# Shaping an antibody Fv against SecB

The target is the preprotein translocase subunit SecB from Thermoproteota: MPNIGFRIDSVRAERYSLEPVPQLNINMNVMFGKPEKKDDNYLLGFVIKIDCTPPVASIDIKGVVMVTPLNKDEAKALEEEFKKGVPYPLLLTIYSYTLPLVSLLSREMGIPPPIQPPQPPQQPKSLDYHV

The starting binder is this antibody Fv: VH: EVQLVESGGGLVQPGRSLRLSCTASGFLFTWKNMSWVRQAPGKGLEWVAEIKTVQNNYHTEYAESVKGRFTISRDDSKSIVYLQMNSLRTEDTALYYCTRVRIKIEGGRPTAYASMDVWGKGTTVTVSS VL: DIQMTQSPSSVSASVGDRVTITCRASQSINSNLNWYQQKPGKAPKLLIYAASKLESGVPSRFSGSGSGTDFTLTISSLQPEDFASYFCQQSYSNTYTFGGGTKVEME

Predicted starting complex, target first:
């Protein structure tokens, strides 16, 4: 399994309304920048946006994920994975890594945290993928 | 080279058990969902079970026809998928394929699509008295 | 479970013919539909994913269309190697289901 490292570069959270709302929908979207290969390592910028309806708050997290192969066979397989776009397991890993931060920020913004990762078969989340 | 090789098929009596194995090579096994699909002689394809990755807590799903009798599992250290088949019935007689399930994310409007992009040759299970 | 109704069950055709196979889902599956080809004695092979997207290495004479409940696989000019069985499969729900298959055989 490749090694995965993270760096959080920016965290922004803003509350727009102090009034309670009876119904609140939370959306979590993950957007990616262009993958950069350095030696056998892949660097991928990401942005997590948490929006709600009605728009009582928002959360933006920007960071970089680094994927490092453990051996030459993994390096070759990673090359093939990134040729096909952003790998879905990487999205899930970013979600798991950022969930504690998202949970803390959501509490302070007065909104429930998104506790379900994006799921492709039933109701895929809106994901913006930038090449 | 991407390969899926099934083994463990055979002739068994109804009510008995059998364990199928699928050995994967040539790809990042830990990043792929894995599935079993069966085909009875002269019949169409029937999905049996799926196991997801560690990122999905190894979540499993089963076809209703096998739920409670079959168990899918994986060993990521060995790149092997298993299908434990208990309380076998004559209608379980089939060629059992191991499949890799690819999740593809497409640009424009981001959506995720699951498809079985790699298939093994299958292993035959015959349930007969 | 989502039922997949595939028609026809078989088709007799000649090289050069245009062949159309349909698949209907019992509920909307958006574009989460795959098409597979299975030659006799061989494992299935993915042809089309996301209803209309051609898998790498698949000839351009194959095309898929549709969304929601009604889907079509078209072979624009049948070749000798295209005599096979074809299956649709939904991946919208967590419990995948296949259509009953369509056998394309030489007239």
């Amino acid at each position: 399994m490749p090694n995965i490292g993270f760096r959080i570069d920016s965290v922004r959270a803003e509350r727009y309304s102090l009034e309670p709302v009876p119904q609140l929908n939370i959306n979590m979207n993950v957007m990616f920048g262009k993958p950069e290969k350095k030696d056998d390592n892949y660097l991928l910028g990401f942005v997590i946006k948490i929006d709600c309806t009605p728009p009582v708050a928002s959360i933006d997290i920007k960071g970089v994920v680094m994927v490092t192969p453990l051996n030459k066979d993994e390096a070759k397989a990673l090359e093939e994975e990134f040729k096909k776009g952003v790998p879905y397991p990487l999205l899930l890993t970013i979600y798991s890594y950022t969930l504690p931060l998202v949970s803390l920020l959501s509490r302070e913004m007065g909104i429930p945290p998104p506790i379900q990762p994006p799921q492709p078969p039933q109701q895929p989340k809106s994901l913006d993928y930038h090449v | 080279e991407v390969q899926l090789v099934e083994s463990g098929g055979g002739l068994v009596q109804p009510g008995r058990s059998l364990r199928l194995s699928c050995t994967a090579s040539g790809f990042l096994f830990t990043w792929k969902n894995m599935s079993w699909v069966r085909q009875a002689p002269g019949k169409g394809l029937e999905w049996v079970a799926e196991i997801k990755t560690v990122q999905n807590n190894y979540h499993t799903e089963y076809a209703e026809s096998v739920k409670g009798r079959f168990t899918i599992s994986r060993d990521d250290s060995k790149s092997i998928v298993y299908l434990q088949m208990n309380s076998l019935r004559t209608e379980d007689t089939a060629l059992y394929y191991c499949t890799r399930v690819r999740i593809k994310i497409e640009g424009g409007r981001p959506t995720a699509y699951a498809s079985m992009d790699v298939w093994g040759k299958g292993t035959t299970v015959t349930v007969s008295s | 479970d989502i039922q997949m109704t595939q028609s026809p069950s078989s088709v007799s055709a000649s090289v050069g013919d245009r062949v159309t196979i349909t698949c209907r889902a019992s509920q909307s599956i958006n574009s989460n539909l795959n098409w597979y080809q299975q030659k006799p004695g061989k494992a299935p092979k993915l042809l089309i994913y996301a209803a209309s997207k051609l898998e790498s290495g698949v000839p351009s004479r194959f095309s898929g269309s549709g969304s929601g409940t009604d889907f079509t696989l078209t072979i624009s000019s049948l070749q000798p190697e295209d005599f096979a069985s074809y299956f649709c499969q939904q991946s919208y729900s967590n419990t995948y289901t296949f259509g009953g298959g369509t056998k394309v055989e030489m007239e």

Numbering is sequential along each chain, not by an antibody scheme. Binder residues are marked VH or VL; all others are the target's. Every structure here is predicted, and every binding outcome is computed from it rather than measured.

At the start, VH Trp31 rests on a largely nonpolar patch of Pro2, Leu78, Pro87 and Pro89, while VH Lys32 forms a salt bridge with Glu81. CDR-H2 meets Met1 and Leu92, CDR-H3 lies against Tyr88, and CDR-L3 reaches Gln122.

## CDR-H3 and CDR-L3

Problem: What does VH I103L, in CDR-H3, do to the starting design?

Solution: It comes out behind in the prediction, so the start remains the running best. VH Ile103 lies against Tyr88, but the variant cannot be placed reliably. Isoleucine branches nearer the backbone than leucine, which may suit this loop's shape.

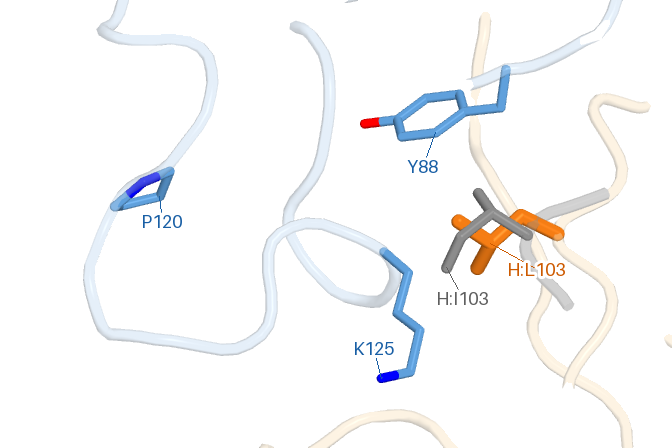
VH I103L, with the old side chain gray, the new one orange, and target Tyr88, Pro120 and Lys125 blue. Throughout, dashed lines are the polar contacts of just the one model drawn; the text goes by what most predictions agree on, which may be fewer bonds.

Problem: How does VL N94S, in CDR-L3, fare?

Solution: It is predicted to be tolerated, without gain, and is not kept. Asparagine touches Gln122, whereas the shorter serine finds no lasting partner and the binder shifts. That contact seems to contribute little.

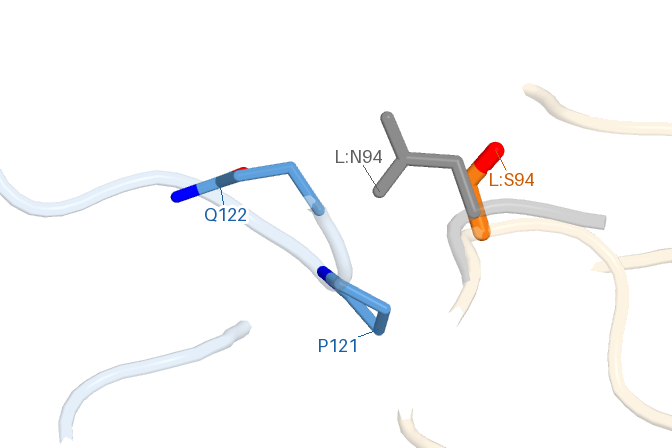
VL N94S beside target Pro121 and Gln122.

Problem: What follows from VH G108P, in CDR-H3?

Solution: The variant comes out far ahead in the prediction and becomes the running best. Glycine has no settled contact; with proline, the binder repositions and forms a main-chain hydrogen bond to the backbone of Val30, in a target strand. The bond needs no particular side chain, but proline's stiffness may help this design adopt the pose.

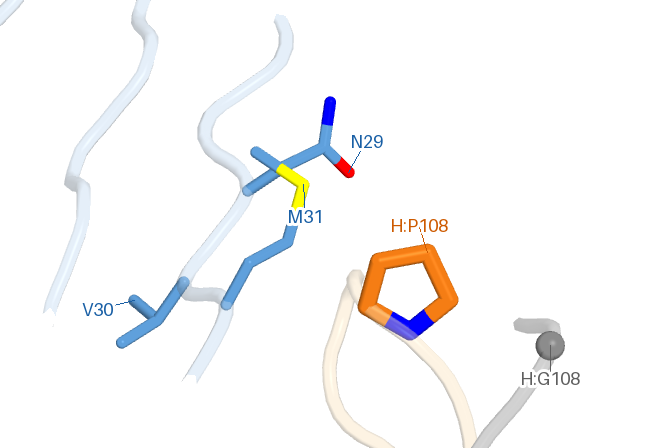
VH G108P near target Asn29, Val30 and Met31, with the old binder laid onto the new pose.

## CDR-H1, CDR-H2 and the VL loops

Problem: What happens when VH W31M in CDR-H1 is paired with VL N30E in CDR-L1?

Solution: The pair is expected to hurt badly and is dropped. VH Trp31 spans Pro2, Val67, Leu78, Glu81, Pro87 and Pro89, while VL Asn30 has no stable partner. The variant yields no dependable pose. Losing the broad aromatic ring is the likelier cause, though neither mutation is tested alone.

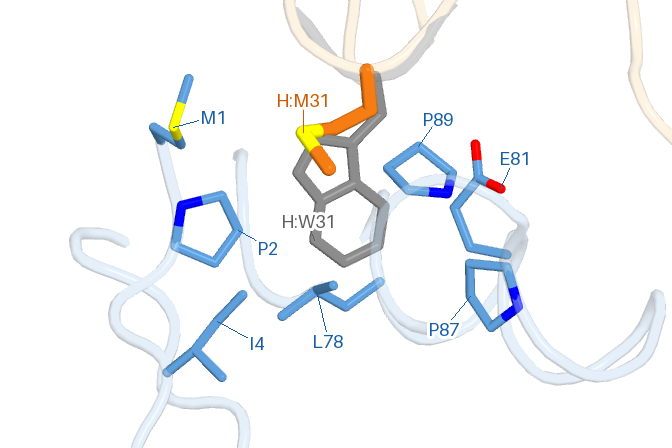
VH W31M among target Pro2, Leu78, Pro87 and Pro89, with the variant laid onto the earlier pose.

Problem: Does VL Y92K, in CDR-L3, make a difference?

Solution: The prediction stays about level, and the running best stands. Tyrosine and lysine both merely graze the loop around Pro121 and Gln122, which may explain the indifference. A new contact between VH Ala114 and Pro120 brings no evident benefit.

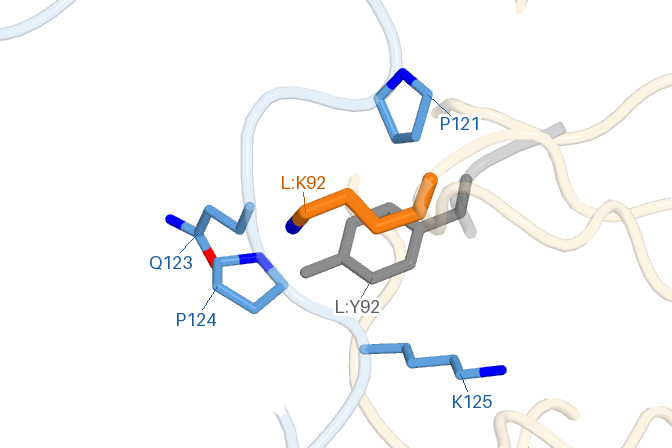
VL Y92K alongside target Pro121, Gln123 and Lys125.

Problem: What is the effect of VH N56E, in CDR-H2?

Solution: It is expected to help and is carried forward. Asparagine only brushes Tyr88 and Leu92, while glutamate settles against Leu92, although VH Ile103 loses Pro120. Since leucine is uncharged, the extra reach may matter more than the charge.

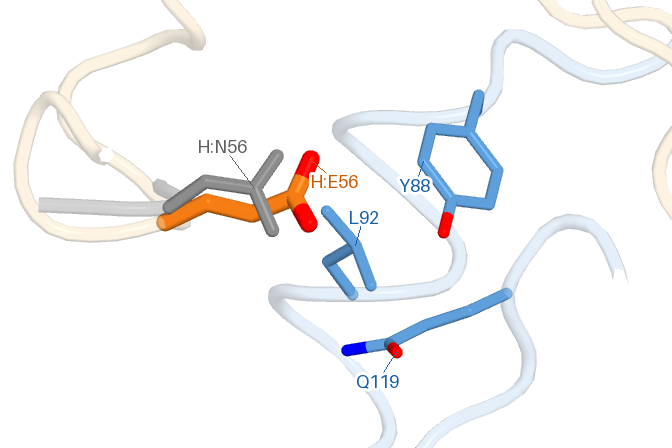
VH N56E with target Tyr88, Leu92 and Gln119.

Problem: How does VH L28T, in CDR-H1, compare with the running best?

Solution: It comes out behind in the prediction and is set aside. Leucine nestles against Pro2 and the helical Ala77 and Leu78; threonine meets Glu81 instead. The smaller, more polar side chain probably covers this greasy patch poorly, and new CDR-H3 contacts with Tyr88 and Pro120 do not compensate.

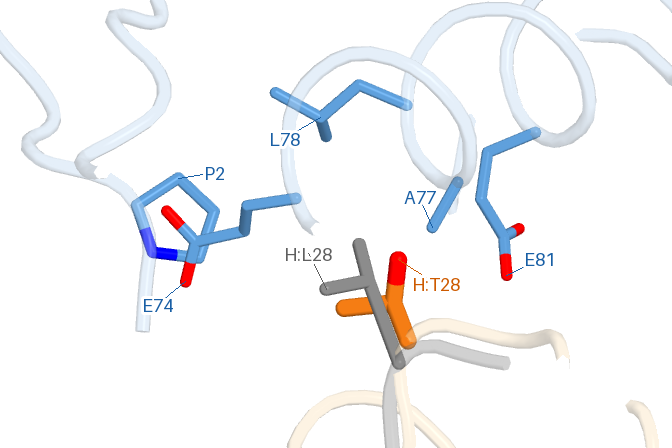
VH L28T near target Pro2, Ala77, Leu78 and Glu81.

## Around target Tyr88 and Pro121

Problem: What does shortening a CDR-H3 side chain with VH I105V do?

Solution: The change is predicted to be neutral and is not adopted. Valine keeps isoleucine's contacts with Tyr88 and Leu91 but misses Val86, while VH Ala112 gains Tyr88. A smaller branched hydrophobe appears sufficient.

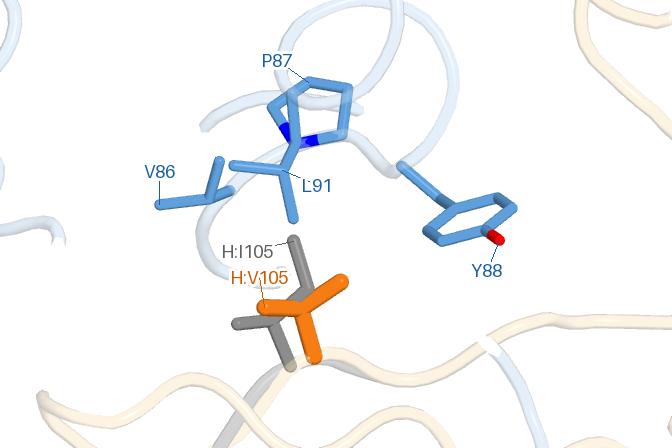
VH I105V beside target Val86, Tyr88 and Leu91.

Problem: How do VL Y92S and VL S93D fare together in CDR-L3?

Solution: They leave the prediction much as it was, so the running best stays. VL Tyr92 now leans on Pro121, which serine only skims; at VL position 93, a faint touch on Gln122 becomes one on Pro121. Any loss may be offset as VH Ile103 and VH Ala114 reach Pro120 and VL Asn94 reaches Pro121.

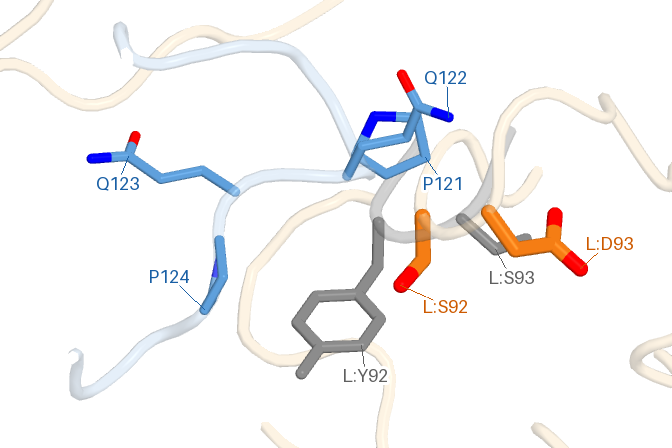
VL Y92S and VL S93D along target Pro121 to Pro124.

Problem: What comes of VH A112L, in CDR-H3?

Solution: Predicted to be advantageous, it joins the running best. Alanine scarcely reaches Tyr88 or the stretch from Gln119 to Pro121. Leucine, in an adjusted pose, presses against Tyr88 and Gln119, plausibly filling space beside the aromatic ring.

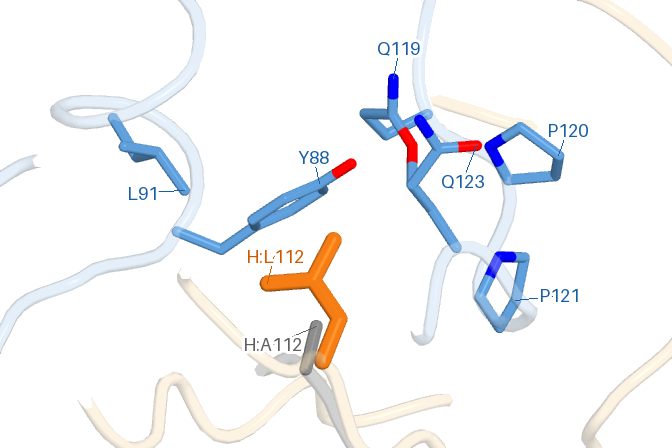
VH A112L with target Tyr88, Leu91 and Gln119.

Problem: What results from combining VH Q55F in CDR-H2 with VH R102D in CDR-H3?

Solution: The variant comes out ahead in the prediction, and both mutations are kept. Glutamine touches Pro89 and hydrogen bonds to its backbone and to Thr93. Phenylalanine trades those bonds for nonpolar contact with Met1, Ile4, Pro89 and Leu92. VH Arg102 has no regular partner, and aspartate there sits near the similarly charged Glu81.

As the binder shifts, VH Glu56 gains packing and a hydrogen bond with Tyr88, and VH Lys32 nears the positive Lys84. Meanwhile VH Trp31 loses Glu81, VH Ile105 loses Tyr88 and VH Leu112 loses Gln119. Burying the ring may outweigh the charge repulsions, but the mutations' separate effects are unknown.

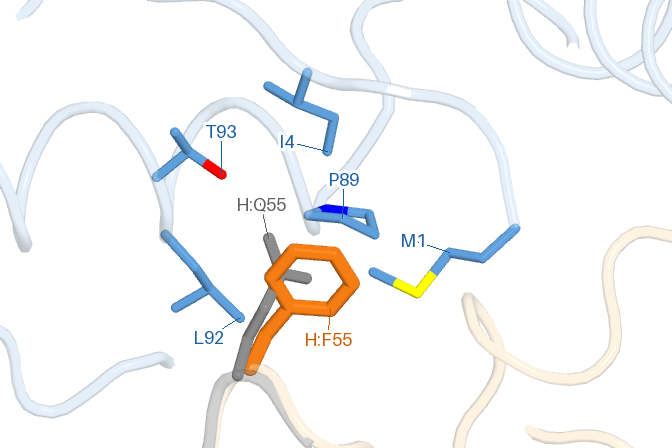
VH Q55F among target Met1, Ile4, Pro89, Leu92 and Thr93.

## The edges of the site

Problem: What happens if VH P108G now restores glycine to CDR-H3?

Solution: The reversal is predicted to be tolerated, though the running best retains proline. The pose moves and proline's contact with Asn29 disappears, but glycine preserves the backbone bond to Val30. The mutations adopted in between may make a stiff loop less necessary.

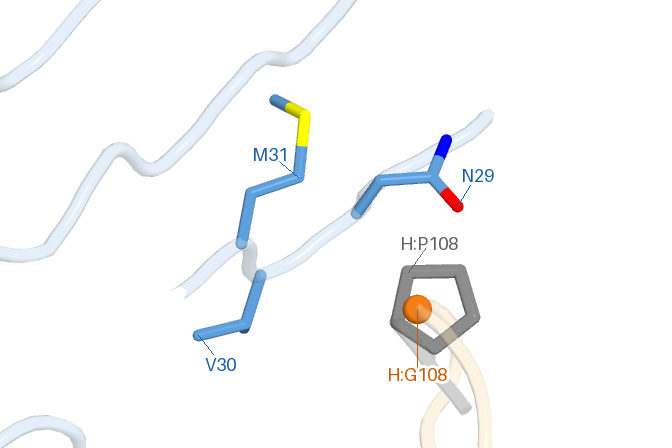
VH P108G beside target Asn29, Val30 and Met31.

Problem: Does VL N32Y, in CDR-L1, alter the outcome?

Solution: Little changes in the prediction, and the mutation is left out. Unlike asparagine, which has no consistent contact, tyrosine reaches Gln123. However, the binder shifts and VH Pro110 leaves Leu91, so gain and loss may cancel.

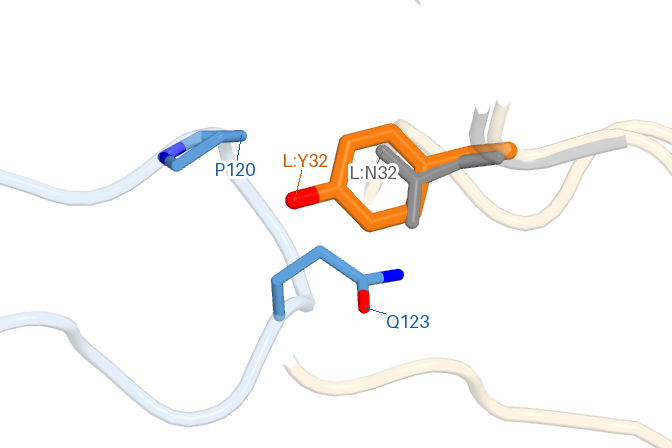
VL N32Y near target Pro120 and Gln123.

## CDR-H1 and CDR-H3 against the helices

Problem: How does VH L28H, in CDR-H1, fare?

Solution: It is predicted to be severely damaging and is rejected. Histidine keeps leucine's contacts with Glu74, Ala77 and Leu78 but loses Pro2. Although VH Phe55 gains Thr93, VH Thr30 parts from Met1, and VH Trp31 from Ile4 and Val67. The flat, polar ring seems to disturb how the whole loop sits.

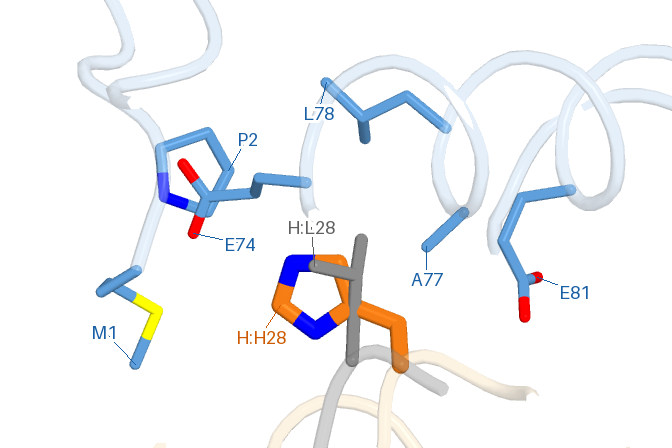
VH L28H with target Pro2, Glu74, Ala77 and Leu78.

Problem: What does VH L112M do in CDR-H3?

Solution: It is expected neither to help nor to hurt, so leucine stays. Both side chains lie against Tyr88, suggesting that either supplies enough nonpolar bulk. In the altered pose, VH Ile105 regains Tyr88, while VH Glu56 loses its packing and hydrogen bond there.

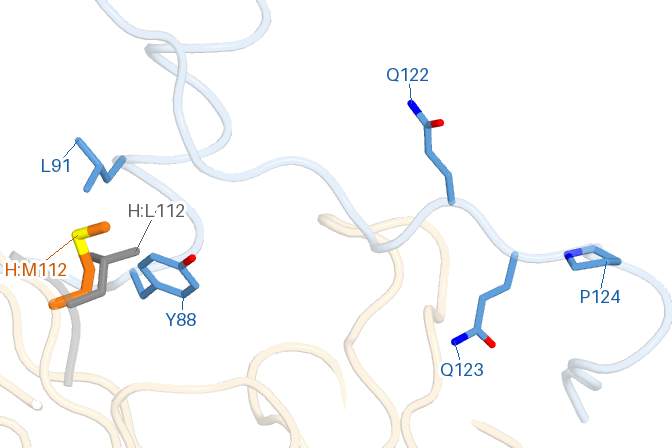
VH L112M beside target Tyr88 and Leu91.

Problem: Where do VH L28W in CDR-H1 and VL Y96S in CDR-L3 leave the design?

Solution: It falls far behind in the prediction, and neither mutation is kept. Tryptophan holds Pro2 and Glu74 but gives up Ala77 and Leu78. As with histidine, CDR-H1 loses contacts to Met1, Ile4 and Val67. VL position 96 has no sustained target contact with either residue. An oversized ring may be responsible, but an indirect VL effect cannot be excluded.

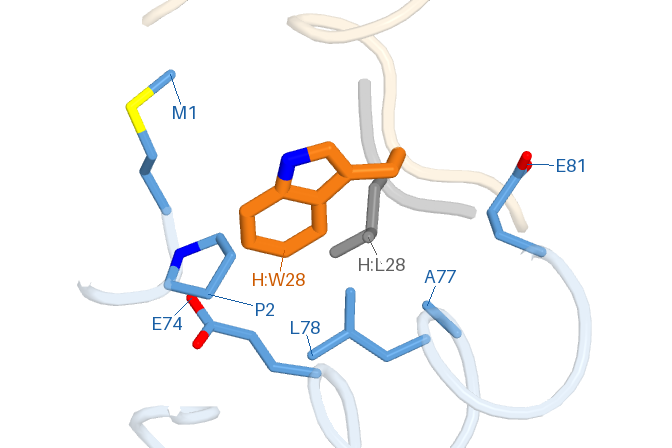
VH L28W near target Pro2, Glu74, Ala77 and Leu78.

Problem: What about VH L28Y in CDR-H1 together with VH K52N in CDR-H2?

Solution: This pair is expected to hurt greatly, and the running best is unchanged. Tyrosine keeps leucine's partners and adds hydrogen bonds to Glu74 and the Met1 backbone. Yet the binder moves, and VH Thr30 again loses Met1 while VH Trp31 loses Ile4 and Val67. The new bonds may not repay that disruption. Neither residue at VH position 52 steadily engages the target, though that mutation could still contribute.

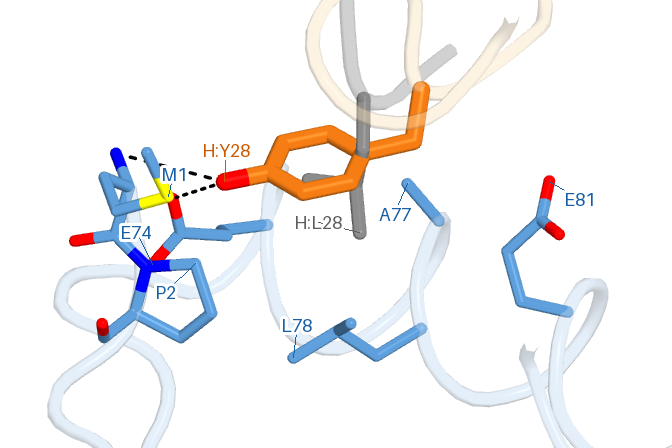
VH L28Y with target Met1, Pro2, Glu74 and Leu78.

## The whole interface

The overall best carries VH Q55F, N56E, R102D, G108P and A112L, with VL unchanged. It comes out far ahead of the start in the prediction, with a confidently modelled interface.

Its sequence is: VH: EVQLVESGGGLVQPGRSLRLSCTASGFLFTWKNMSWVRQAPGKGLEWVAEIKTVFENYHTEYAESVKGRFTISRDDSKSIVYLQMNSLRTEDTALYYCTRVDIKIEGPRPTLYASMDVWGKGTTVTVSS VL: DIQMTQSPSSVSASVGDRVTITCRASQSINSNLNWYQQKPGKAPKLLIYAASKLESGVPSRFSGSGSGTDFTLTISSLQPEDFASYFCQQSYSNTYTFGGGTKVEME

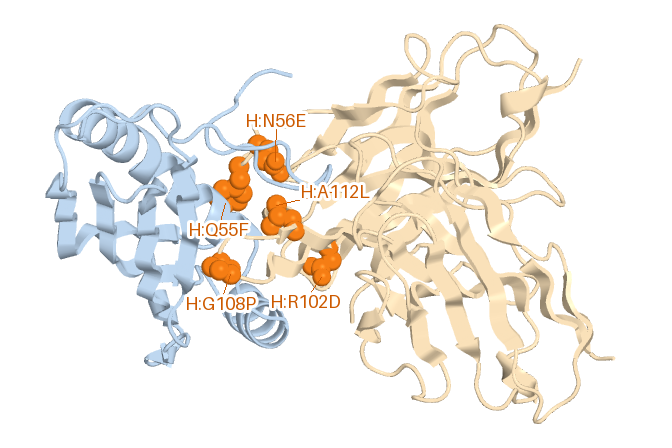
The final complex, with the target pale blue, the binder pale orange and side chains that differ from the start as orange spheres.

The predictions favor a mainly nonpolar interface carried by VH. In CDR-H1, they prefer leucine at VH 28, against Pro2, Ala77 and Leu78, and support keeping the broad ring of VH Trp31. In CDR-H2, they favor glutamate at VH 56, long enough to reach Leu92, and phenylalanine at VH 55, though the latter is tested only with VH R102D.

In CDR-H3, they favor isoleucine at VH 103, isoleucine or valine at VH 105, and leucine or methionine at VH 112, together covering Tyr88 and Leu91. The backbone at VH 108 is best placed to bond with Val30; proline helps in the starting design, while glycine suffices in the improved one.

Mutations at VL 32 and VL 92 to 94 make little predicted difference. The changes to avoid are polar or bulky aromatic residues at VH 28, leucine at VH 103, and those that pull VH Thr30 and VH Trp31 from their nonpolar patch, even when new hydrogen bonds appear.